Interviewer: The target is nucleoid-associated protein BWX54_00599 from the PVC group: MANFMKMMKQAADMQKNMAKAQEALAALELEHSAGGGAVRVTITGDGNITAIRLDPALVQGGDVEMLEDLLLTAVRGAQDQARETAATEMKKLTAGLNLPPGFGL

The starting antibody Fv is: VH: EVQLVQSGAEVKKPGASVKVSCKASGYTFTSLPMHWVRQAPGQGLEWIGGILPYDGKPFYRRKFQGRVTMTADTSTSTVYMELSSLRSEDTAVYYCARVYMRRRKLKVYWGQGTLVTVSS VL: DVQVTQSPSSLSASVGDRVTITCRSSQSDSPIIVSKILSWYLHKPGKAPQLLIYESSKRASGVPDRFSGSGSGTDFTLTISSLQPEDFATYYCQQEVPRLWTFGQGTKVEIK

Here is the predicted structure of the unmutated complex.
């Protein structure tokens, strides 16, 4: 009885912490840029792209291949940053848990 | 082929100003910033600032704010860096540098360097 | 201002040694987390700096595969897996956020 109630309390606390972490990730604003700021992408911690900003000089320069390269670099970089940030926060929350074998966190 | 060619070595007295040029060739000049970096004897690389030639808007490291002026002349594909109120600590090799990306491969092109000597 | 701390400031090594250089950047208090784009340069006296690694881990064109970069966030590492005679030089990390370049203090790699 005492061990079961302790485990229920720990599970409830963990669920609450994970919900707070997900809410915090969705509220994070991350920015990744390419070309020294010529392309800037804003993304949330949970991976939602919310803005793309282009330097007018990049557009008016007429080099579409460079524009496409910088856009791809900035977008992929933003996605990677969000993924790494979320993975780091999840590792902090699961530190010290006694998870069953094969539990993928 | 992208080349950045800088003006020649300069000797200046304390309190004077120096203006170094950097001419770009083989590339569309206006799309990305030109940067300035220096290295004093026995010291590491130090970023001074940069300029976007398209709109002529510079951005400076705070340490240099008020002493440095960067300008661009798009008709000659040349940027300039002027450093005023020179001190002996400003003795350095000054480099211009530009980042270029094509097919997701990044290159950084550097000028040959300009030695500026500040001595009485 | 962003601070970038590179370590060690110098090291002595022999041909064939594995060399590791670290770079750490300061944290920002901004509500927007701007990613830091990290590059590594090789610099020899009388020559312009040479780009080795960009975006933390991507090798620049022509750079041998013994050079590798890793890390994210605030902590980054350059590794030379087997030092060659031409690798004795000063190495700099360089952090970029929009319109701001910051160089580390440099690491001089010398012959033991």
């Amino acid at each position: 009885m005492a061990n079961f109630m302790k485990m229920m309390k720990q599970a409830a606390d963990m669920q609450k912490n994970m919900a707070k972490a997900q809410e915090a990730l969705a509220a994070l604003e991350l920015e990744h840029s390419a070309g020294g700021g010529a392309v800037r992408v804003t993304i949330t911690g949970d991976g939602n792209i919310t803005a793309i900003r282009l330097d007018p000089a990049l557009v008016q320069g007429g080099d579409v291949e460079m524009l496409e390269d910088l856009l791809l670099t900035a977008v992929r970089g933003a996605q990677d940053q969000a993924r790494e940030t979320a993975a780091t926060e999840m590792k902090k929350l699961t530190a010290g848990l006694n998870l069953p074998p094969g539990f993928g966190l | 082929e992208v080349q950045l060619v800088q003006s020649g070595a300069e000797v200046k007295k304390p309190g004077a100003s120096v203006k170094v040029s950097c001419k770009a060739s083989g590339y569309t000049f206006t799309s990305l910033p030109m940067h300035w970096v220096r290295q004093a004897p026995g010291q590491g690389l130090e970023w001074i600032g940069g300029i976007l030639p398209y709109d002529g808007k510079p951005f400076y490291r705070r340490k240099f704010q008020g002493r440095v002026t960067m300008t661009a002349d798009t008709s000659t594909s040349t940027v300039y860096m002027e450093l005023s109120s020179l001190r002996s600590e400003d003795t350095a090799v000054y480099y211009c540098a530009r980042v270029y990306m094509r097919r997701r491969k990044l290159k950084v092109y550097w000028g040959q360097g300009t030695l500026v000597t500040v001595s009485s | 201002d962003v601070q970038v701390t590179q370590s060690p400031s110098s090291l002595s090594a022999s041909v064939g040694d594995r060399v590791t250089i670290t770079c750490r950047s300061s944290q920002s208090d901004s509500p927007i987390i701007v990613s830091k784009i990290l590059s590594w340069y090789l610099h020899k006296p009388g020559k312009a700096p040479q780009l080795l690694i960009y975006e933390s881990s991507k090798r620049a064109s022509g750079v041998p595969d013994r050079f590798s970069g890793s890390g994210s966030g605030t902590d980054f590492t350059l590794t030379i897996s087997s030092l060659q005679p031409e690798d004795f030089a000063t190495y700099y990390c360089q952090q970029e956020v929009p319109r701001l370049w910051t160089f580390g203090q440099g690491t001089k790699v010398e012959i033991k």

Where does it sit?

Designer: Across a strand running from Glu29 to Ala34, the Gly35–Gly37 loop, and acidic helical surfaces around Met66. Binder residues carry HC or LC for heavy or light chain, numbered sequentially along each; unprefixed residues are the target's. LC Ile33 and LC Ser35 pair with the strand's backbone, while HC Arg102 forms salt bridges with Asp63 and Glu65. All structures and binding effects here are computed estimates, not measurements.

Interviewer: HC Ser31 grazes Ala57, Leu58, Gly61 and Met66, and LC Pro31 grazes Glu29. Would HC S31G + LC P31V give me a better binder?

Designer: No, a predicted equivalent. Both replacements keep those glancing contacts, and HC Thr30 settles against Met66. Neither original side chain seems to contribute much.

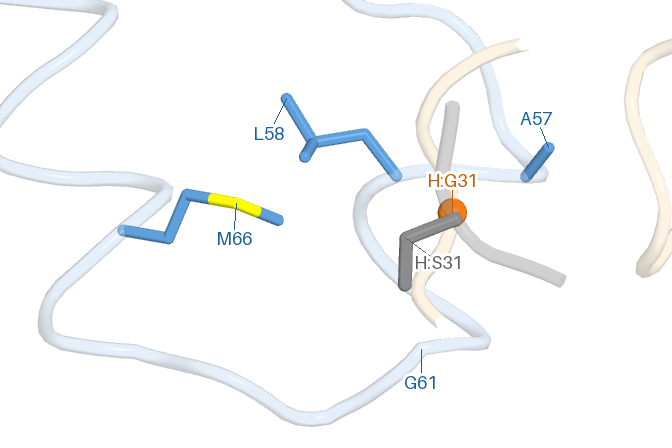
HC S31G, with the old side chain gray, the new residue orange, and target Ala57, Leu58, Gly61 and Met66 blue. Only one of the repeated predictions is pictured each time, with dashes for its possible hydrogen bonds; the text goes by what most predictions agree on, which may be fewer bonds.

Interviewer: HC Tyr54 rests on Ala57 and Gln60, hydrogen-bonding to the latter. Would HC Y54Q help or hurt?

Designer: Neither, really, in the prediction. Glutamine keeps Ala57 but lets go of Gln60, suggesting that hydrogen bond is dispensable.

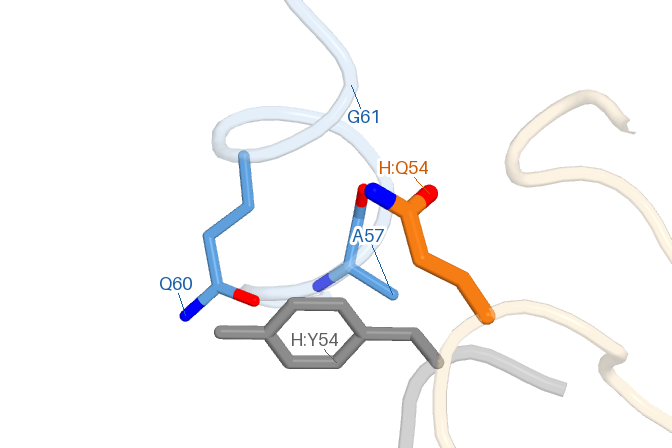
HC Y54Q beside target Ala57, Gln60 and Gly61.

Interviewer: Consider HC S31W + HC Y100Q, replacing that lightly touching serine and a tyrosine lying against Met66. Does it raise, lower or preserve binding?

Designer: It lowers predicted binding. Tryptophan covers Leu58 and Met66, but glutamine finds no lasting contact, and HC Arg102 loses its bridge to Asp63. Added bulk, lost aromatic packing or both could be responsible.

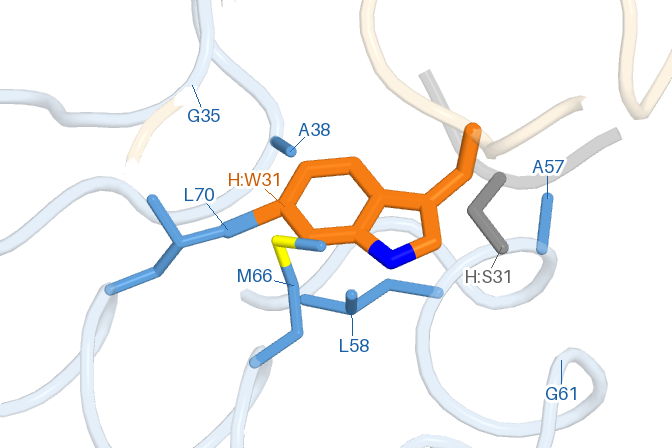
HC S31W among target residues including Leu58, Met66 and Leu70.

Interviewer: HC Met101 lies against Asp69 and Leu70. LC Arg99 bridges to Asp55 but sits near the similarly charged Arg40. How would HC M101Y + LC R99A fare?

Designer: Likely worse than the start, still the best design so far. Tyrosine keeps Leu70 and trades Asp69 for Gly35; alanine gains a backbone hydrogen bond to Gly36 but gives up the salt bridge. Either edit could carry the cost.

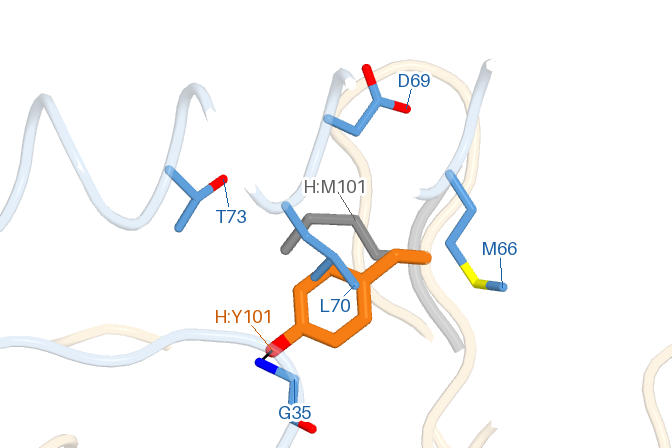
HC M101Y with target Gly35, Met66, Asp69, Leu70 and Thr73.

Interviewer: HC Pro33 only brushes Gly35, while HC Tyr54 has its Ala57 and Gln60 contacts. Would HC P33G + HC Y54G improve the binder?

Designer: No, expect an equivalent one. HC Gly33 has no stable contact, HC Gly54 skims Ala57, and HC Leu52 leaves Ala57. This patch appears forgiving.

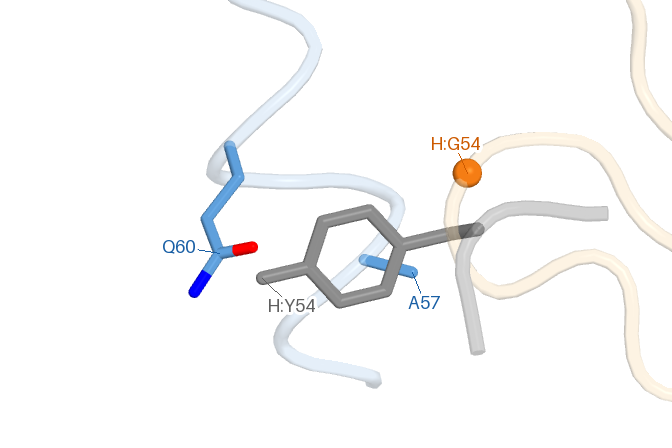
HC Y54G near target Ala57 and Gln60.

Interviewer: HC Lys57 has no regular partner, and LC Pro98 sits against Ser33, Gly37 and Arg40. Would HC K57R + LC P98T help or hurt?

Designer: It is predicted to help, and both edits carry forward. The arginine has no partner either, and threonine only grazes the strand and glycine loop. Elsewhere, HC Met101 gains Thr73, LC Ile37 gains His32, and LC Arg99 escapes Arg40, though some packing is lost and HC Asp55 nears the target's Asp55. The benefit may come from the interface resettling.

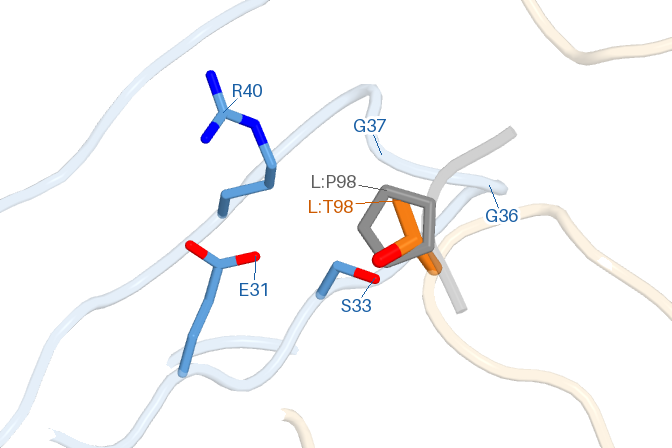
LC P98T with target Glu31, Ser33, Gly36, Gly37 and Arg40.

Interviewer: Consider HC Y54G + HC R57E. The tyrosine now rests on Ala57 alone, and the arginine is unpaired. What happens to binding?

Designer: Modelled binding falls. Glycine scarcely reaches Ala57, glutamate stays unpaired, and LC Arg99 returns near Arg40. Extra negative charge may suit this acidic target poorly in this combination, but the direct contacts explain little.

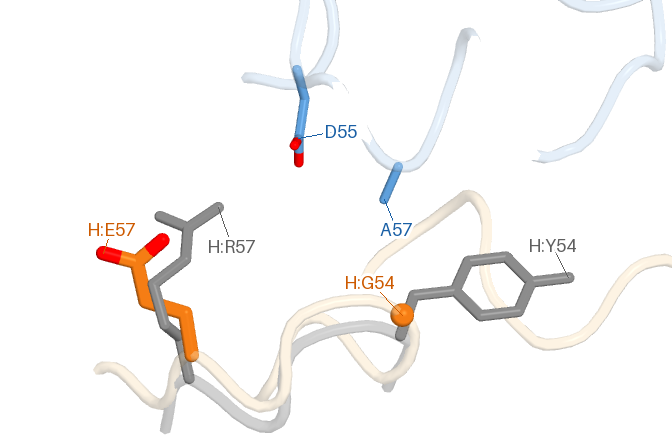
HC Y54G + HC R57E near target Asp55 and Ala57.

Interviewer: LC Arg99 now lies on Gly36 and hydrogen-bonds to its backbone. How would LC R99Y fare against the best design so far?

Designer: Likely better, so it stays. Tyrosine lies against Gly36, Ala38 and Asp55, bonding backbone to backbone with Gly36 and through its side chain to Asp55. HC Ser31 also gains a hydrogen bond to Leu58's backbone. Glycine leaves the loop's backbone exposed, which plausibly suits a flat ring with a polar tip.

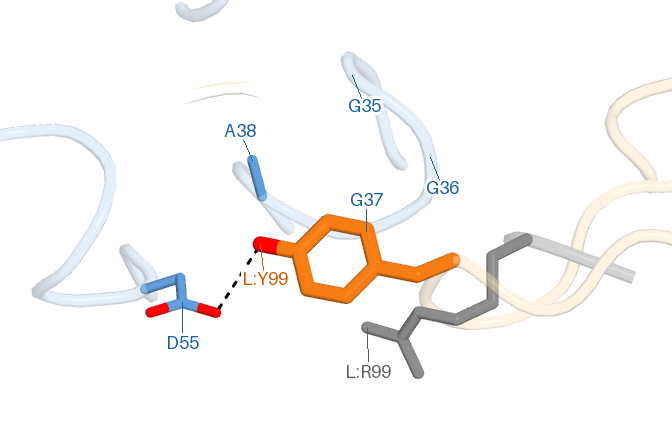
LC R99Y against target Gly35, Gly36, Gly37, Ala38 and Asp55.

Interviewer: In that design, HC Arg57 bridges to Asp55, and LC Thr98 shares a backbone hydrogen bond with Gly36. Would ordering HC R57E + LC T98P get me a better binder?

Designer: No, a computed equivalent. Both interactions disappear, but proline meets Gly37 and Arg40, LC Tyr99 adds Gly37, and HC Asp55 moves away from the target's Asp55. Gains and losses may cancel.

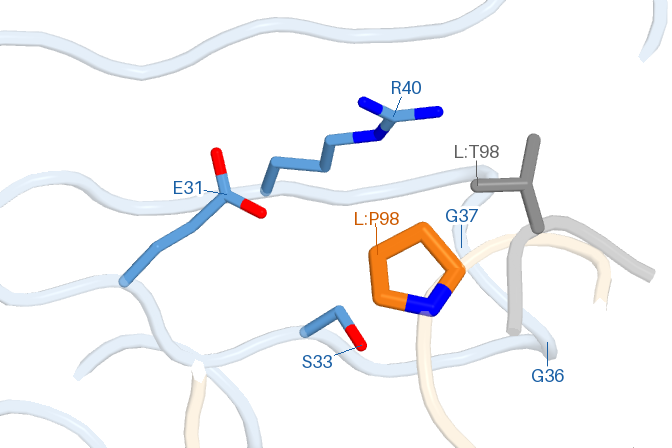
LC T98P with target Glu31, Ser33, Gly36, Gly37 and Arg40.

Interviewer: LC Val34 leans on Glu31, and LC Glu55 just reaches Thr73. Would LC V34R + LC E55Q help or hurt?

Designer: Help, by the prediction, making this mutant the best design so far. Arginine keeps the Glu31 packing and adds a salt bridge. Glutamine rests on Thr73 and hydrogen-bonds to His32 and Ser33's backbone. Adding a positive charge and removing a negative one both plausibly suit an acidic target, though their shares can't be separated.

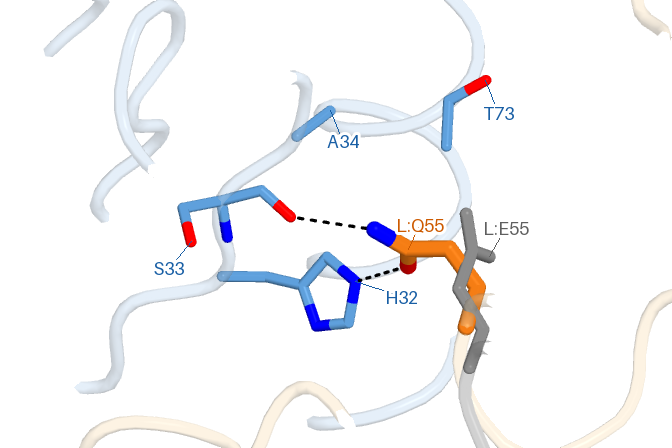
LC E55Q beside target His32, Ser33, Ala34 and Thr73.

Interviewer: Consider LC E96D, shortening a glutamate that lies against Gly36. Is binding raised, lowered or preserved?

Designer: Lowered, as modelled. Aspartate still meets Gly36, but LC Ile37 shifts from His32 to Ser33, and Thr73 contacts HC Met101 instead of LC Gln55. The longer side chain may help position its neighbours.

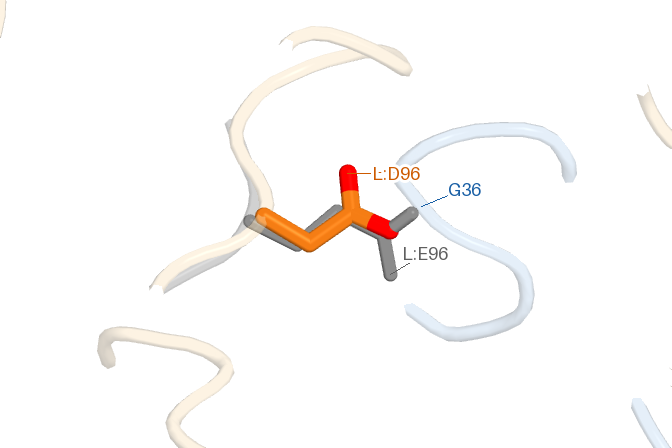
LC E96D next to target Gly36.

Interviewer: HC Val99 has no consistent target contact, and LC Pro31 brushes Glu29. Were the binder to carry HC V99D + LC P31K, how would it fare?

Designer: Likely on par. Aspartate stays off the target and lysine only brushes Glu29, so neither charge seems to find a partner.

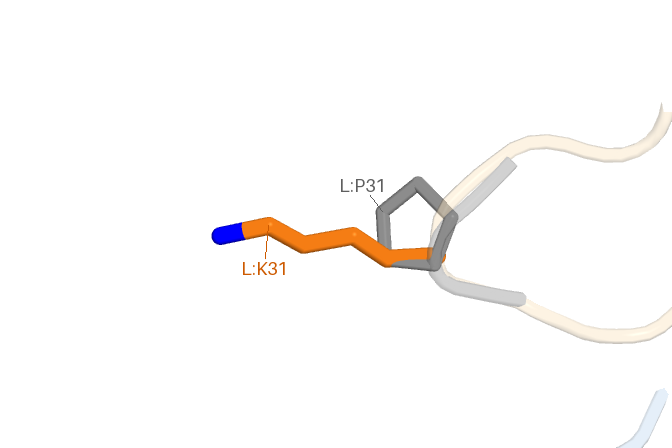
LC P31K, with no target residue close enough to draw.

Interviewer: LC Ile37 rests on His32, while LC Tyr99 engages Gly36, Ala38 and Asp55. Would LC I37R + LC Y99W give me a better binder?

Designer: No, it is predicted to be far worse. The mutant cannot be placed reliably on the target, so its contacts are unknown. Arginine may fit badly beside His32, or tryptophan, larger and lacking the hydroxyl, may disrupt the fit at the loop.

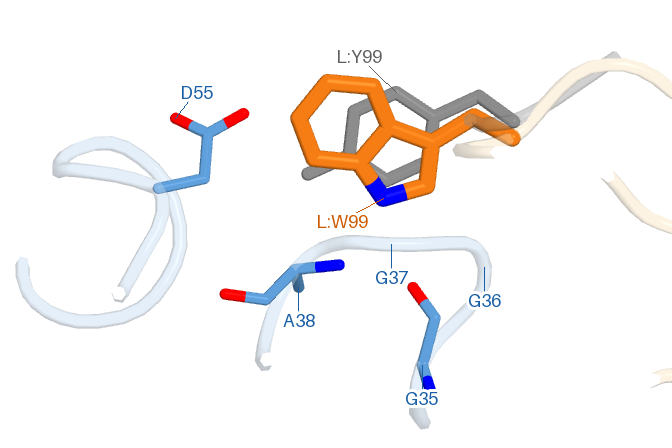
LC Y99W laid onto the earlier design's pose, with target Gly35, Gly36, Gly37, Ala38 and Asp55.

Interviewer: HC Leu52 touches Ala57. LC Ile33 lies on Leu30, with backbone hydrogen bonds to Glu29, Glu31 and Gln81. Would HC L52Y + LC I33Q help or hurt?

Designer: It hurts predicted binding greatly. Glutamine keeps those contacts, while tyrosine leaves Ala57 to bond with Gly36's backbone. Hydrogen bonds elsewhere to Leu58, Asp69 and His32 vanish. The ring may displace the binder, or a polar side chain may cover Leu30 poorly.

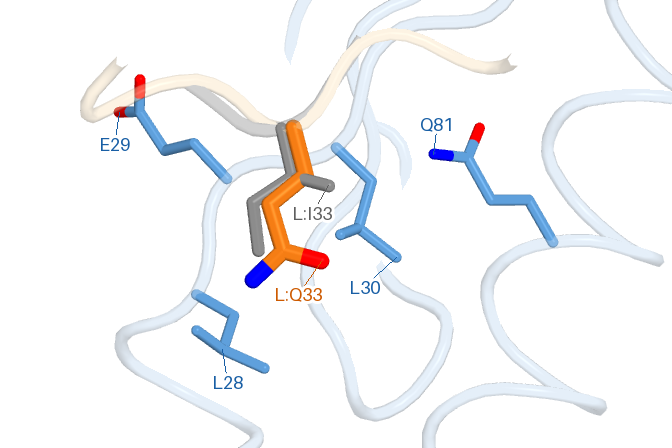
LC I33Q with target Leu28, Glu29, Leu30 and Gln81.

Interviewer: Consider LC D29N + LC P31K. The aspartate has no lasting target contact, and the proline grazes Glu29. What does it do to binding?

Designer: It is expected to preserve it. The replacements engage no more than the originals, probably because both sit at the periphery.

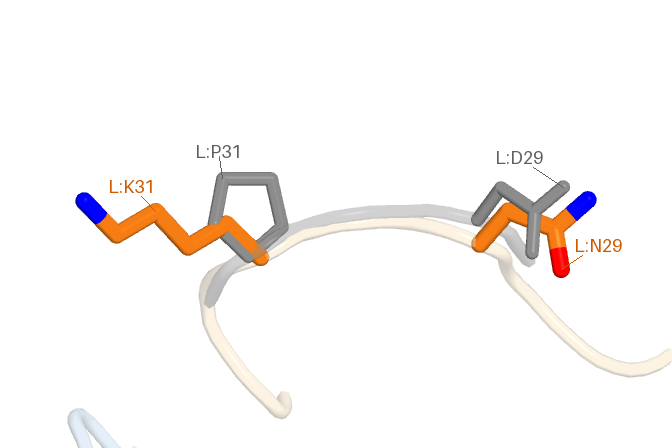
LC D29N + LC P31K, with no target residue near enough to show.

Interviewer: LC Leu100 has no settled contact with the target. How would LC L100K compare with the best design so far?

Designer: Likely level with it. Lysine makes none either, presumably leaving its charge too distant to matter.

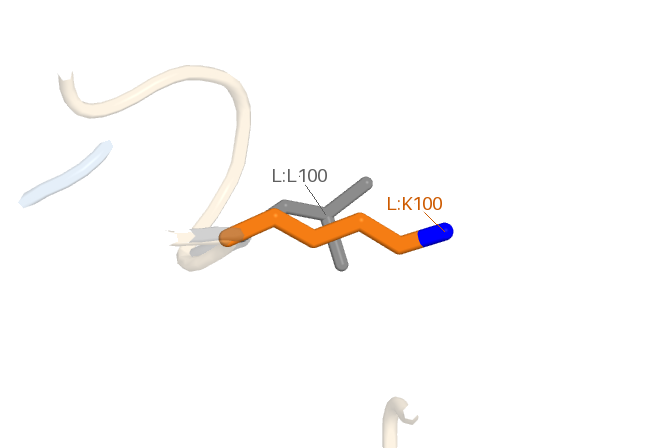
LC L100K, with no target residue within drawing range.

Interviewer: Which design comes out best overall?

Designer: The one carrying HC K57R + LC V34R + LC E55Q + LC P98T + LC R99Y. It is predicted to bind far better than the start, with moderate confidence in the modelled interface.

Its sequence is: VH: EVQLVQSGAEVKKPGASVKVSCKASGYTFTSLPMHWVRQAPGQGLEWIGGILPYDGRPFYRRKFQGRVTMTADTSTSTVYMELSSLRSEDTAVYYCARVYMRRRKLKVYWGQGTLVTVSS VL: DVQVTQSPSSLSASVGDRVTITCRSSQSDSPIIRSKILSWYLHKPGKAPQLLIYQSSKRASGVPDRFSGSGSGTDFTLTISSLQPEDFATYYCQQEVTYLWTFGQGTKVEIK

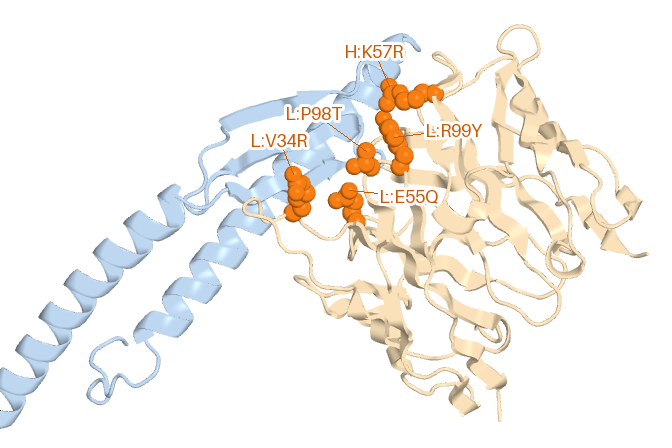
The whole final complex, target pale blue and binder pale orange, with side chains that differ from the start as orange spheres.

Interviewer: What does this target want from a binder?

Designer: The predictions favor backbone pairing with its strand through LC Ile33 and LC Ser35, with nonpolar cover over Leu30 and His32. Alongside, they favor a positive LC Arg34 facing Glu31 together with a neutral, hydrogen-bonding LC Gln55.

At the glycine loop, the clearest preferences are tyrosine at LC 99 and glutamate over aspartate at LC 96. LC Thr98 and HC Arg57 help as a pair, though they later appear replaceable. On the helices, the modelled interface keeps hydrophobic HC Leu32 and HC Met101 around Met66 and Leu70, and positive HC Arg102 against Asp63 and Glu65.

The predictions disfavor the mutants with larger aromatics at HC 31, HC 52, HC 101 or LC 99, or polar residues at LC 33 or LC 37, although each of those edits comes paired with another. Adding lysine where it finds no partner brings no expected gain.